The target was a bacterial response regulator.

Target sequence: MDGFIHVRLDKSTLMIEPKLPDMPPSVLLVEDEPALREMITMLLEDLGAAVTALATADEGIAMLRLQPWSLVITDVRTPGVSTGLNLAWIARKELPDTDVIVSSGYHPEMSEALPQGIHFLQKPWPLERFIECVKPYLMQDVDQRPAA

Starting binder sequence: DRKRRFRRSARRAVRLLRRYFRRHRNNADPRGPYDFLRQLLALFFAEFPDDFLDDSFPDDDDAFARLRFAYLLLLDNSPDRFDPRAVLRFLLA

A model of the two together, with the target as the first chain:
């Protein structure tokens, strides 16, 4: 058992005031273009995220329920039965603490309505625009996480 | 401030390229590297379209000049004639 008062001199100790280093924010990424999927994964990892990157919304829906997610980023159109909009609606309904970004070349008004509170990012997005969009969901203050 | 934003974005682009080619150094297929370069450069210069056409940017930023040259190569050449490993070596020299 780690000491308490001021024993947070390294990453392994648990204390009343200081908190343990938190786990990285988890991101579920659905993008069917392999080069773009890998690029986005690298960008998110550079921002400190742990990324699960999938090619289809069907896979995304299956993964959505297996763990908590800080952020879901999804294409609208991917191979298979489900769309990224289906994934976004399920996440909003079942995971209210999970933020969702929908990224597509198609605007929602042209195909389907987005759930309230979903951020839409239209492709092609400039590199820094993407980073600005996702960064707030990944830069959580460790001090604000309760120990128990 | 536009200059600082550009330098930050250029350093990020170069870092992504280094990571990608390190991860894929054993892959002989040129399509992956071509697609990655094309996507990265398109997204990078989507933010700086006027600077892409104007080479008055400071010469002390060698990364800009190399990224611009690589993107001009992409725009002027067909995928079949593109050698992404040669372009990467140029960008990382």
């Amino acid at each position: 058992m780690d000491g308490f008062i001021h024993v947070r001199l390294d990453k392994s100790t648990l204390m009343i005031e200081p908190k343990l280093p938190d786990m990285p924010p988890s991101v579920l990424l659905v993008e069917d273009e392999p080069a773009l999927r890998e690029m986005i994964t690298m960008l998110l990892e550079d921002l400190g995220a742990a990324v699960t990157a999938l090619a289809t919304a069907d896979e995304g829906i299956a993964m959505l329920r297996l763990q908590p997610w800080s952020l879901v980023i999804t294409d609208v159109r991917t191979p298979g039965v489900s769309t990224g909009l289906n994934l976004a609606w399920i996440a909003r309904k079942e995971l209210p603490d999970t933020d969702v970004i929908v990224s597509s070349g198609y605007h929602p008004e042209m195909s389907e309505a987005l759930p309230q509170g979903i951020h839409f990012l239209q492709k092609p997005w400039p590199l820094e625009r993407f980073i600005e969009c996702v960064k707030p969901y990944l830069m959580q203050d460790v001090d604000q996480r309760p120990a128990a | 401030d536009r200059k600082r934003r550009f330098r930050r974005s250029a350093r990020r682009a170069v870092r992504l390229l280094r990571r990608y080619f390190r991860r894929h150094r054993n892959n002989a297929d040129p399509r992956g590297p071509y697609d990655f370069l094309r996507q990265l450069l398109a997204l990078f210069f989507a933010e700086f379209p006027d600077d892409f056409l104007d080479d008055s940017f400071p010469d002390d930023d060698d990364a800009f000049a190399r990224l611009r040259f690589a993107y001009l190569l992409l725009l002027d050449n067909s995928p079949d004639r593109f050698d992404p490993r040669a372009v990467l070596r140029f960008l990382l020299a």

All structures and binding effects described here were computed, not measured, and remain predictions however plausible they seem.

## Variant 1: L16K+F36I

Predicted engagement of the target by the L16K+F36I variant waned sharply, and no reliable complex was obtained. In the starting template, binder L16 (helix 1) had rested on target M42 and L43, and binder F36 (helix 2) on target M39 and M42. Placing a charge against this nonpolar patch while removing an aromatic ring probably disrupted it, although the two effects could not be separated.

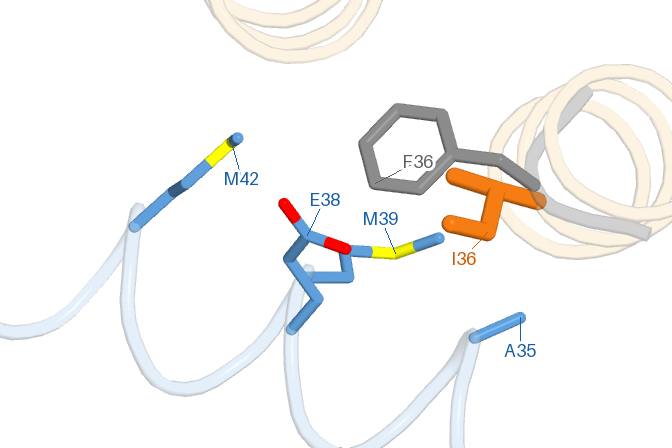
F36I overlaid on the template's pose near target A35, E38, M39 and M42, with the old side chain gray, the new one orange and target residues blue. Each close-up shows one of several predicted models, with close polar atoms joined by dashes; the text goes by what most predictions agree on, which may be fewer bonds.

## Variant 2: L43A+A46R

Versus the template, L43A+A46R was predicted to bind better. In helix 2, binder A43 kept the backbone hydrogen bond to target L127, while its packing moved from target W125 to L127. Binder A46 had touched only target P126, whereas R46 lay along P124, W125 and P126 and hydrogen-bonded to the W125 backbone. The smaller residue may have let the helix settle while arginine reached across the target loop. Both substitutions entered the template.

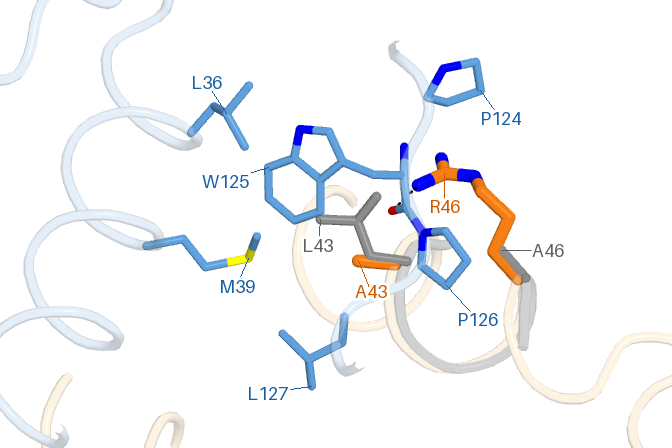
L43A+A46R with target L36, M39 and P124 to L127.

## Variant 3: L16V+D60A

L16V+D60A, when placed in the template, shifted predicted binding very unfavorably and left no dependable pose. Binder L16 had packed against target M42 and L43, while binder D60 lay in a loop without steady target contact. Valine is shorter than leucine but still nonpolar, and the contacts alone did not explain so large a loss.

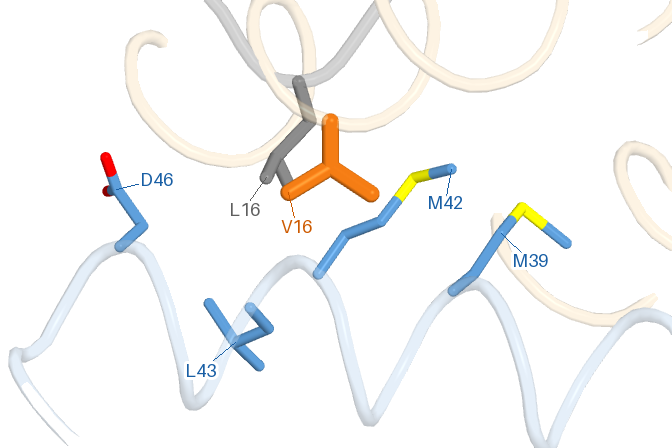
L16V with target M39, M42, L43 and D46.

## Variant 4: Y20V+H24I

The modelled interaction between the target and the Y20V+H24I variant suffered severely, with no credible binding mode. Binder Y20, in helix 1, had covered target E38 and M42, and binder H24, in the following loop, had hydrogen-bonded to E38. Neither new side chain can form that bond, and valine has less reach than tyrosine, so this edge of the interface may have lost both polar and nonpolar support.

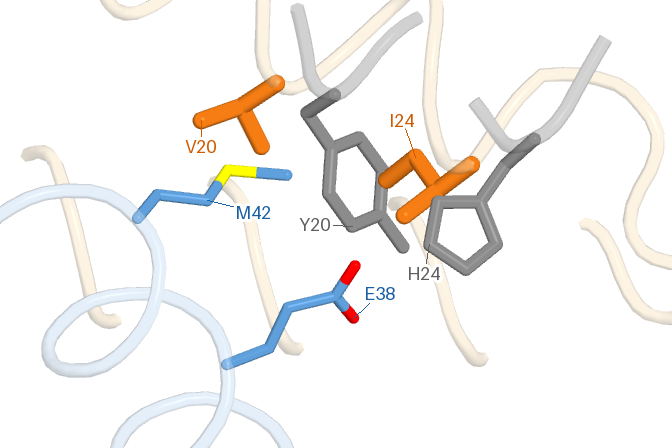
Y20V+H24I overlaid on the template's pose beside target E38 and M42.

## Variant 5: L16E+R23S+L40I

L16E+R23S+L40I greatly impaired predicted binding, and the complex could not be placed with confidence. Binder R23 had formed salt bridges with target E38 and E45, which serine cannot replace. Binder L40 had packed on target M39 and L127, a fit that isoleucine might alter. Glutamate at binder position 16 also brought negative charge to a nonpolar patch bordered by acids. Any of these could have contributed.

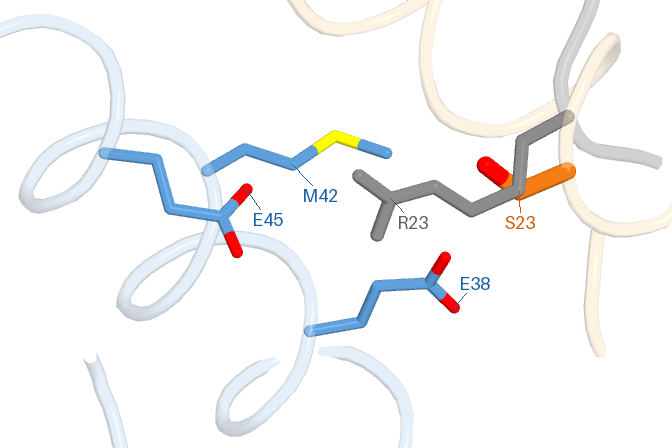
R23S overlaid on the template's pose with target E38, M42 and E45.

## Variant 6: L16R+R23Y+R46L

L16R+R23Y+R46L, compared with the template, was predicted to reduce affinity drastically, and yielded no trustworthy pose. Arginine put a charge where binder L16 had met target M42 and L43. Tyrosine could not reproduce the salt bridges of binder R23, nor leucine the hydrogen bond from binder R46 to the target W125 backbone. With both helices altered, no single cause could be assigned.

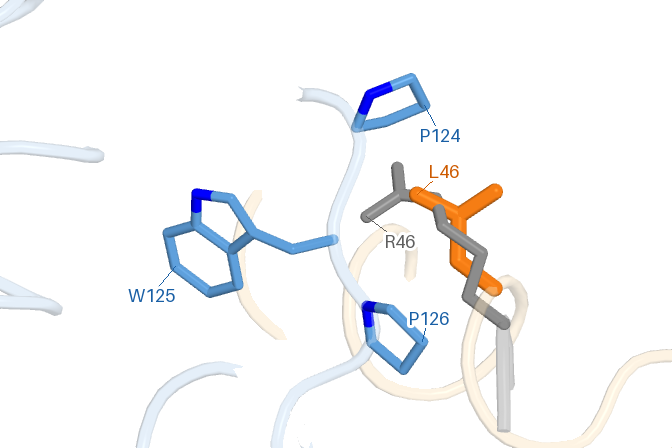
R46L overlaid on the template's pose with target P124, W125 and P126.

## Variant 7: F44D+E47R

Computed engagement of the target by the F44D+E47R variant fell steeply, leaving its position uncertain. In helix 2, binder F44 had only grazed target L127, and binder E47 had rested on target P126. Aspartate may have been poorly suited to the neighboring leucine or to the binder's own packing, and arginine may have been unwelcome near target R129.

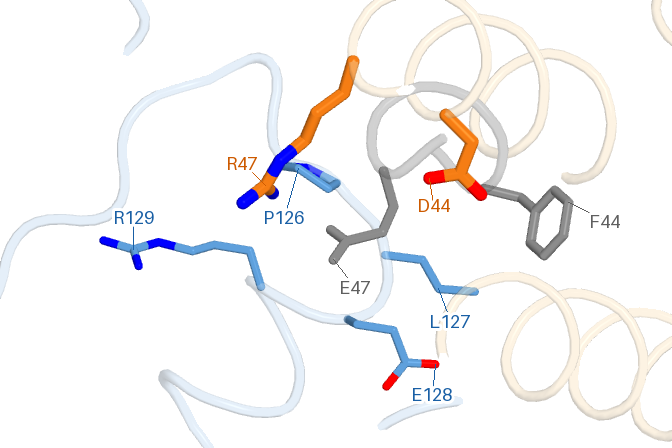
F44D+E47R overlaid on the template's pose with target P126, L127, E128 and R129.

## Variant 8: S9D+Y20F

Versus the template, S9D+Y20F was predicted to bind far worse, without a well-defined complex. Binder S9, in helix 1, had hydrogen-bonded to target E128, so aspartate plausibly replaced an attraction with a repulsion. Phenylalanine retained the ring with which binder Y20 had packed on target E38 and M42, but a role for the missing hydroxyl could not be excluded.

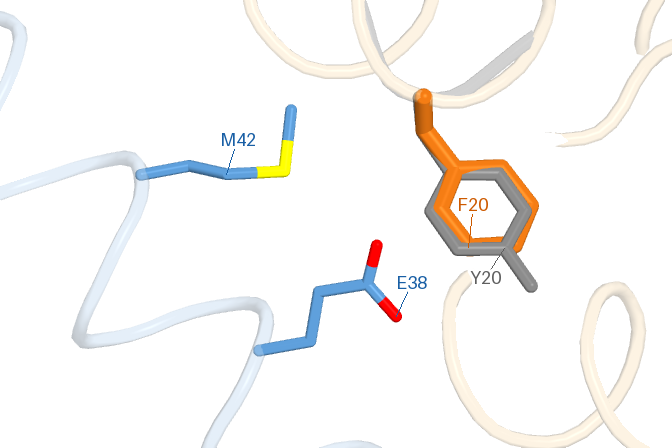
Y20F with target E38 and M42.

## Variant 9: D35Y+E47D

D35Y+E47D, introduced into the template, shifted predicted binding favorably. Binder position 35, in helix 2, merely brushed target A35 before and after. Binder D47 kept the contact with target P126 and added hydrogen bonds to the backbone of target L127 and E128, while binder F44 settled onto L127. The shorter carboxylate appeared well placed to accept bonds from the exposed amides at the start of a target helix, despite the like charge of E128. This suggested, without isolating it, a benefit from E47D. Both substitutions were carried forward.

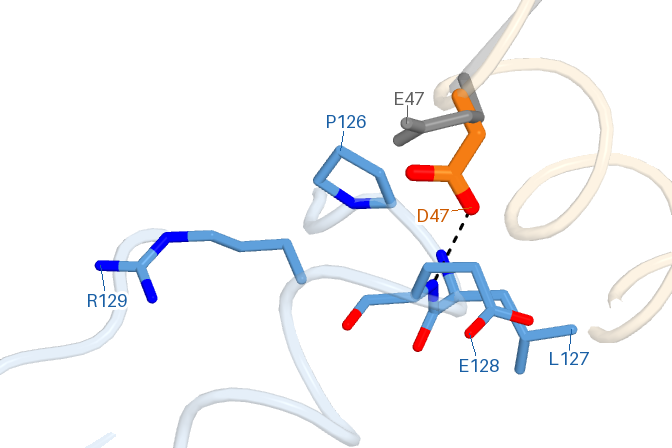
E47D with target P126, L127, E128 and R129.

## Variant 10: A10S+P58A+A93S

The predicted interaction between the target and the A10S+P58A+A93S variant was essentially unaffected. Binder position 10 lay in helix 1, position 58 in a loop and position 93 at the C-terminus. None made steady target contact with either side chain, consistent with the neutral result, and the template was retained.

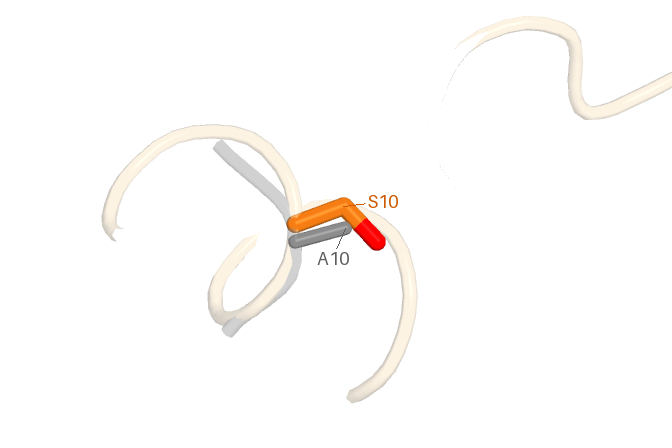
A10S, with no target residue near enough to be drawn.

## Variant 11: L16F+R19H

L16F+R19H severely weakened predicted binding, and no convincing pose emerged. Binder L16 had sat against target L43 and D46, where a rigid ring may have been too bulky. One helical turn away, binder R19 had packed on target M42, hydrogen-bonded to its backbone and formed a salt bridge with target E45. The shorter, mostly uncharged histidine was unlikely to do the same, although the importance of those contacts was not established.

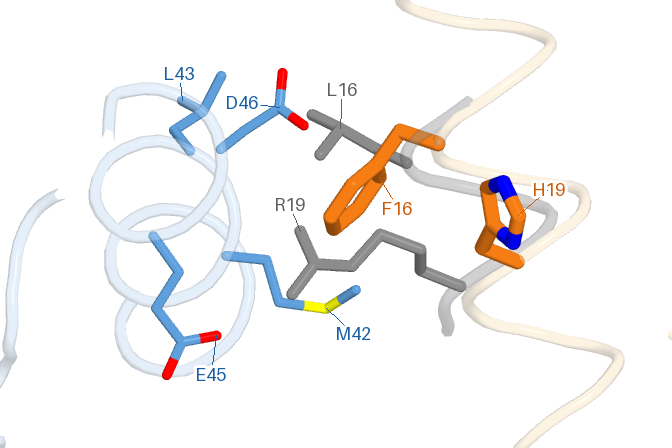
L16F+R19H overlaid on the template's pose with target M42, L43, E45 and D46.

## Variant 12: Q39F+R46Y

Relative to the template, Q39F+R46Y was predicted to reduce affinity. Binder F39, in helix 2, still packed on target A35 and L36 but lost glutamine's hydrogen bond to target E33. Binder Y46 likewise stayed on target P124 and P126 but lost the bond to the W125 backbone, and binder D47 released the target L127 backbone. Aromatic packing apparently did not compensate for these polar contacts.

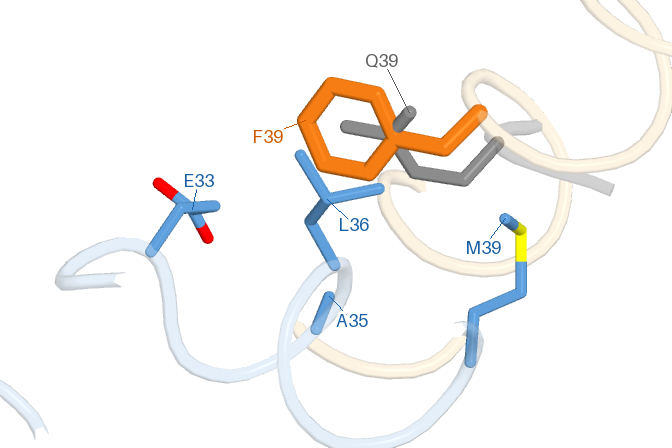
Q39F with target E33, A35, L36 and M39.

## Variant 13: L16A+Q39A+R46H

Modelled engagement of the target by the L16A+Q39A+R46H variant declined markedly. Binder A16 hardly reached target M42 and L43, and binder A39 gave up the contacts with target E33, A35 and L36. Binder H46 still covered target P124 to P126, bonding to the backbone of P124 instead of W125, while binder L40 and D47 lost contacts with target L127. The two alanines probably left the interface underfilled, though histidine may also have contributed.

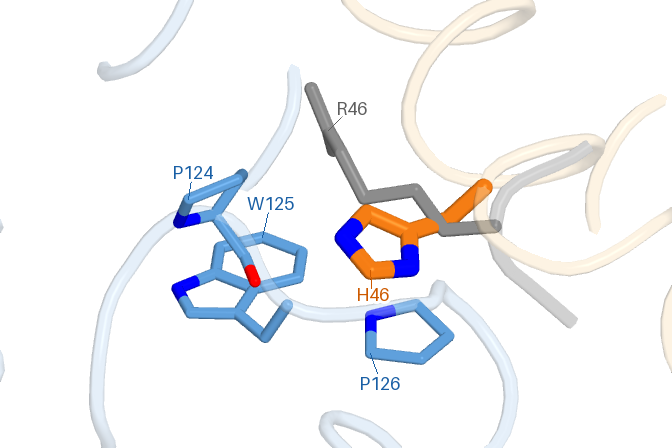
R46H with target P124, W125 and P126.

## Variant 14: R12A+L40Y+F44L

Against the template, R12A+L40Y+F44L was expected to bind much worse, and its docking was unresolved. Binder R12, in helix 1, had paired with target E128 and packed on I131, both beyond alanine's reach. Binder L40 had contacted target M39 and L127, and binder F44 had shared L127. Enlarging one of these residues while shrinking the other may have spoiled their fit.

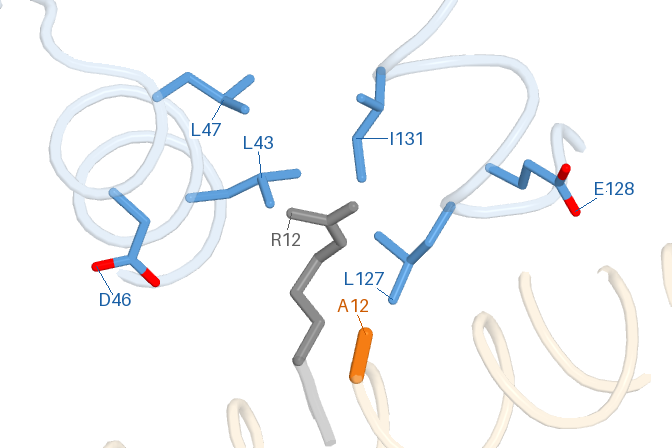
R12A overlaid on the template's pose with target L43, D46, L47, L127, E128 and I131.

## Variant 15: L16V+P33T+Q39R

L16V+P33T+Q39R, when placed in the template, moved predicted binding in a favorable direction. Binder R39 replaced the hydrogen bond to target E33 with a salt bridge and kept its packing on L36. Binder V16 packed on target M42 and L43, and binder R12 gained a salt bridge with target D46. Binder position 33, in helix 2, remained out of contact.

The new charge pairs offered a plausible explanation, but no substitution was isolated. L16V had also appeared in the much poorer variant 3, so its effect probably depended on the accompanying sequence. All three substitutions joined the template.

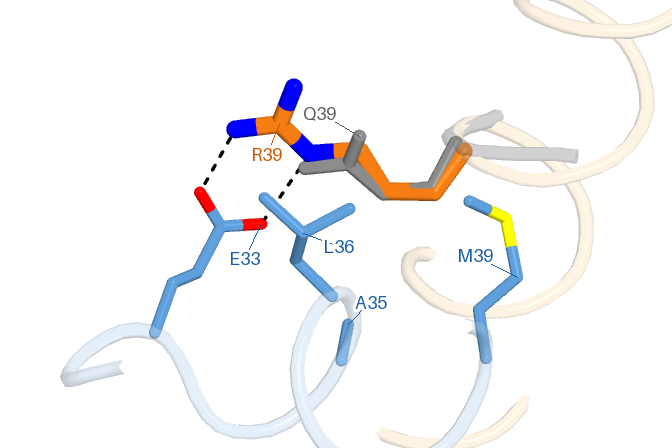
Q39R with target E33, A35, L36 and M39.

## Variant 16: A13V+R19A+F48Y

The computed interaction between the target and the A13V+R19A+F48Y variant was largely unaffected. Binder V13 lightly touched target L127, and binder loop position 48 stayed clear of the target. Binder A19 lost the salt bridge to target E45 and most of the contact with M42. R19 therefore seemed dispensable in this setting, unless the other substitutions offset its loss. The template was kept.

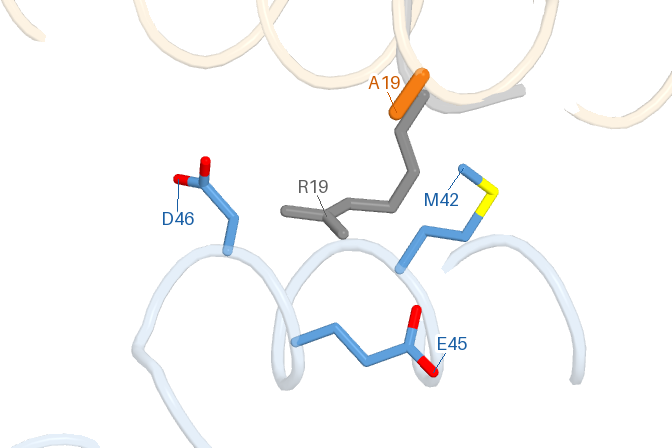
R19A with target M42, E45 and D46.

## Variant 17: R12K+Y20Q+R46L

R12K+Y20Q+R46L strongly impaired predicted binding and gave no reliable arrangement. Binder R12 had bridged target D46 and E128, and lysine kept the charge without the broad guanidinium group. Glutamine removed the ring of binder Y20 from target E38 and M42, and leucine lacked the donor that binder R46 had offered the target W125 backbone. The losses may have been cumulative.

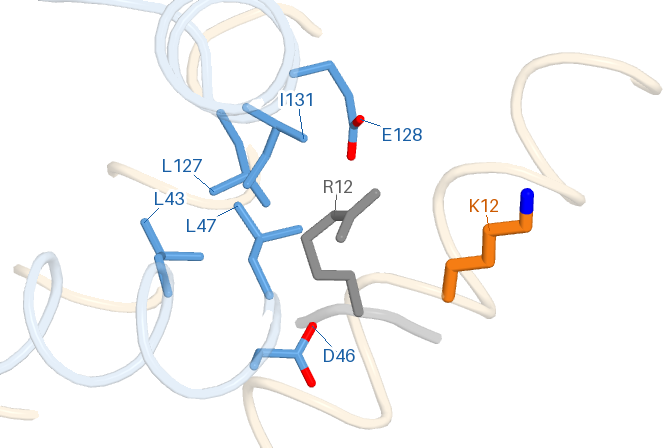
R12K overlaid on the template's pose with target L43, D46, L47, L127, E128 and I131.

## Variant 18: F52L+S56E+D60A

F52L+S56E+D60A, compared with the template, was predicted roughly to preserve affinity. Binder position 52, in helix 3, and loop positions 56 and 60 had no steady target contact before or after. The tolerance of D60A here argued against its being the sole cause of the loss in variant 3. None of these substitutions was adopted.

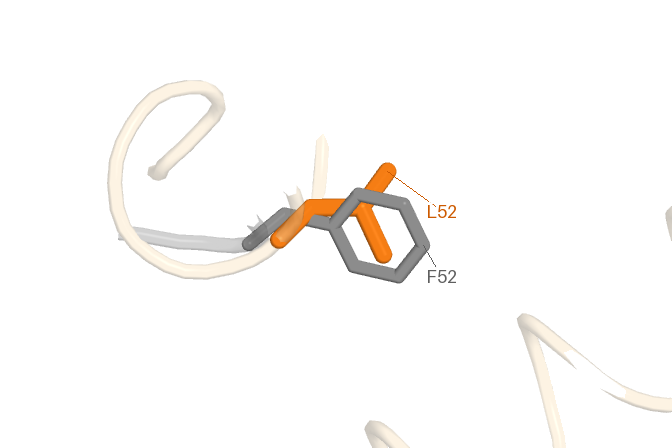
F52L, with no target residue close enough to be shown.

## Final design and target preferences

The best design was variant 15, which carried L16V+P33T+D35Y+Q39R+L43A+A46R+E47D relative to the start. It was predicted to bind far better than the starting binder, through a confidently modelled interface.

Final binder sequence: DRKRRFRRSARRAVRVLRRYFRRHRNNADPRGTYYFLRRLLAAFFRDFPDDFLDDSFPDDDDAFARLRFAYLLLLDNSPDRFDPRAVLRFLLA

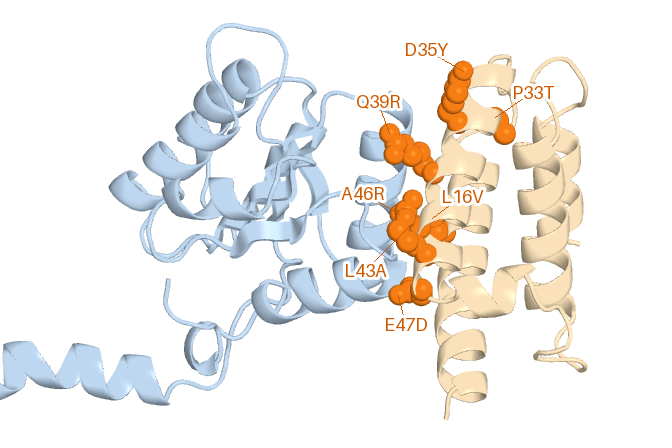
The final complex, with the target pale blue, the binder pale orange and the side chains that differ from the start shown as orange spheres.

The predictions favored a nonpolar center surrounded by polar contacts, although most preferences were inferred from combined substitutions. Target M39, M42, L43 and L127 were covered by a medium aliphatic residue at binder position 16, aromatic residues at 20, 36 and 44, leucine at 40 and a small residue at 43. The target's acidic rim was met by binder arginines: R12 at D46 and E128, R15 at D46, R23 at E45 and R39 at E33, with R19 apparently less important. Binder S9 and H24 supplied hydrogen bonds to target E128 and E38, respectively. Along target P124 to E128, the predictions favored backbone hydrogen bonding, through a long donor at binder position 46 and a short acceptor at 47.

Features to avoid, judging from the poorer variants, were a charged, aromatic or very small residue at binder position 16, an acid at 9 or 44, replacement of Y20 or R12, and loss of hydrogen bonding to the target at 39 and 46. Substitutions confined to positions away from the interface made little predicted difference.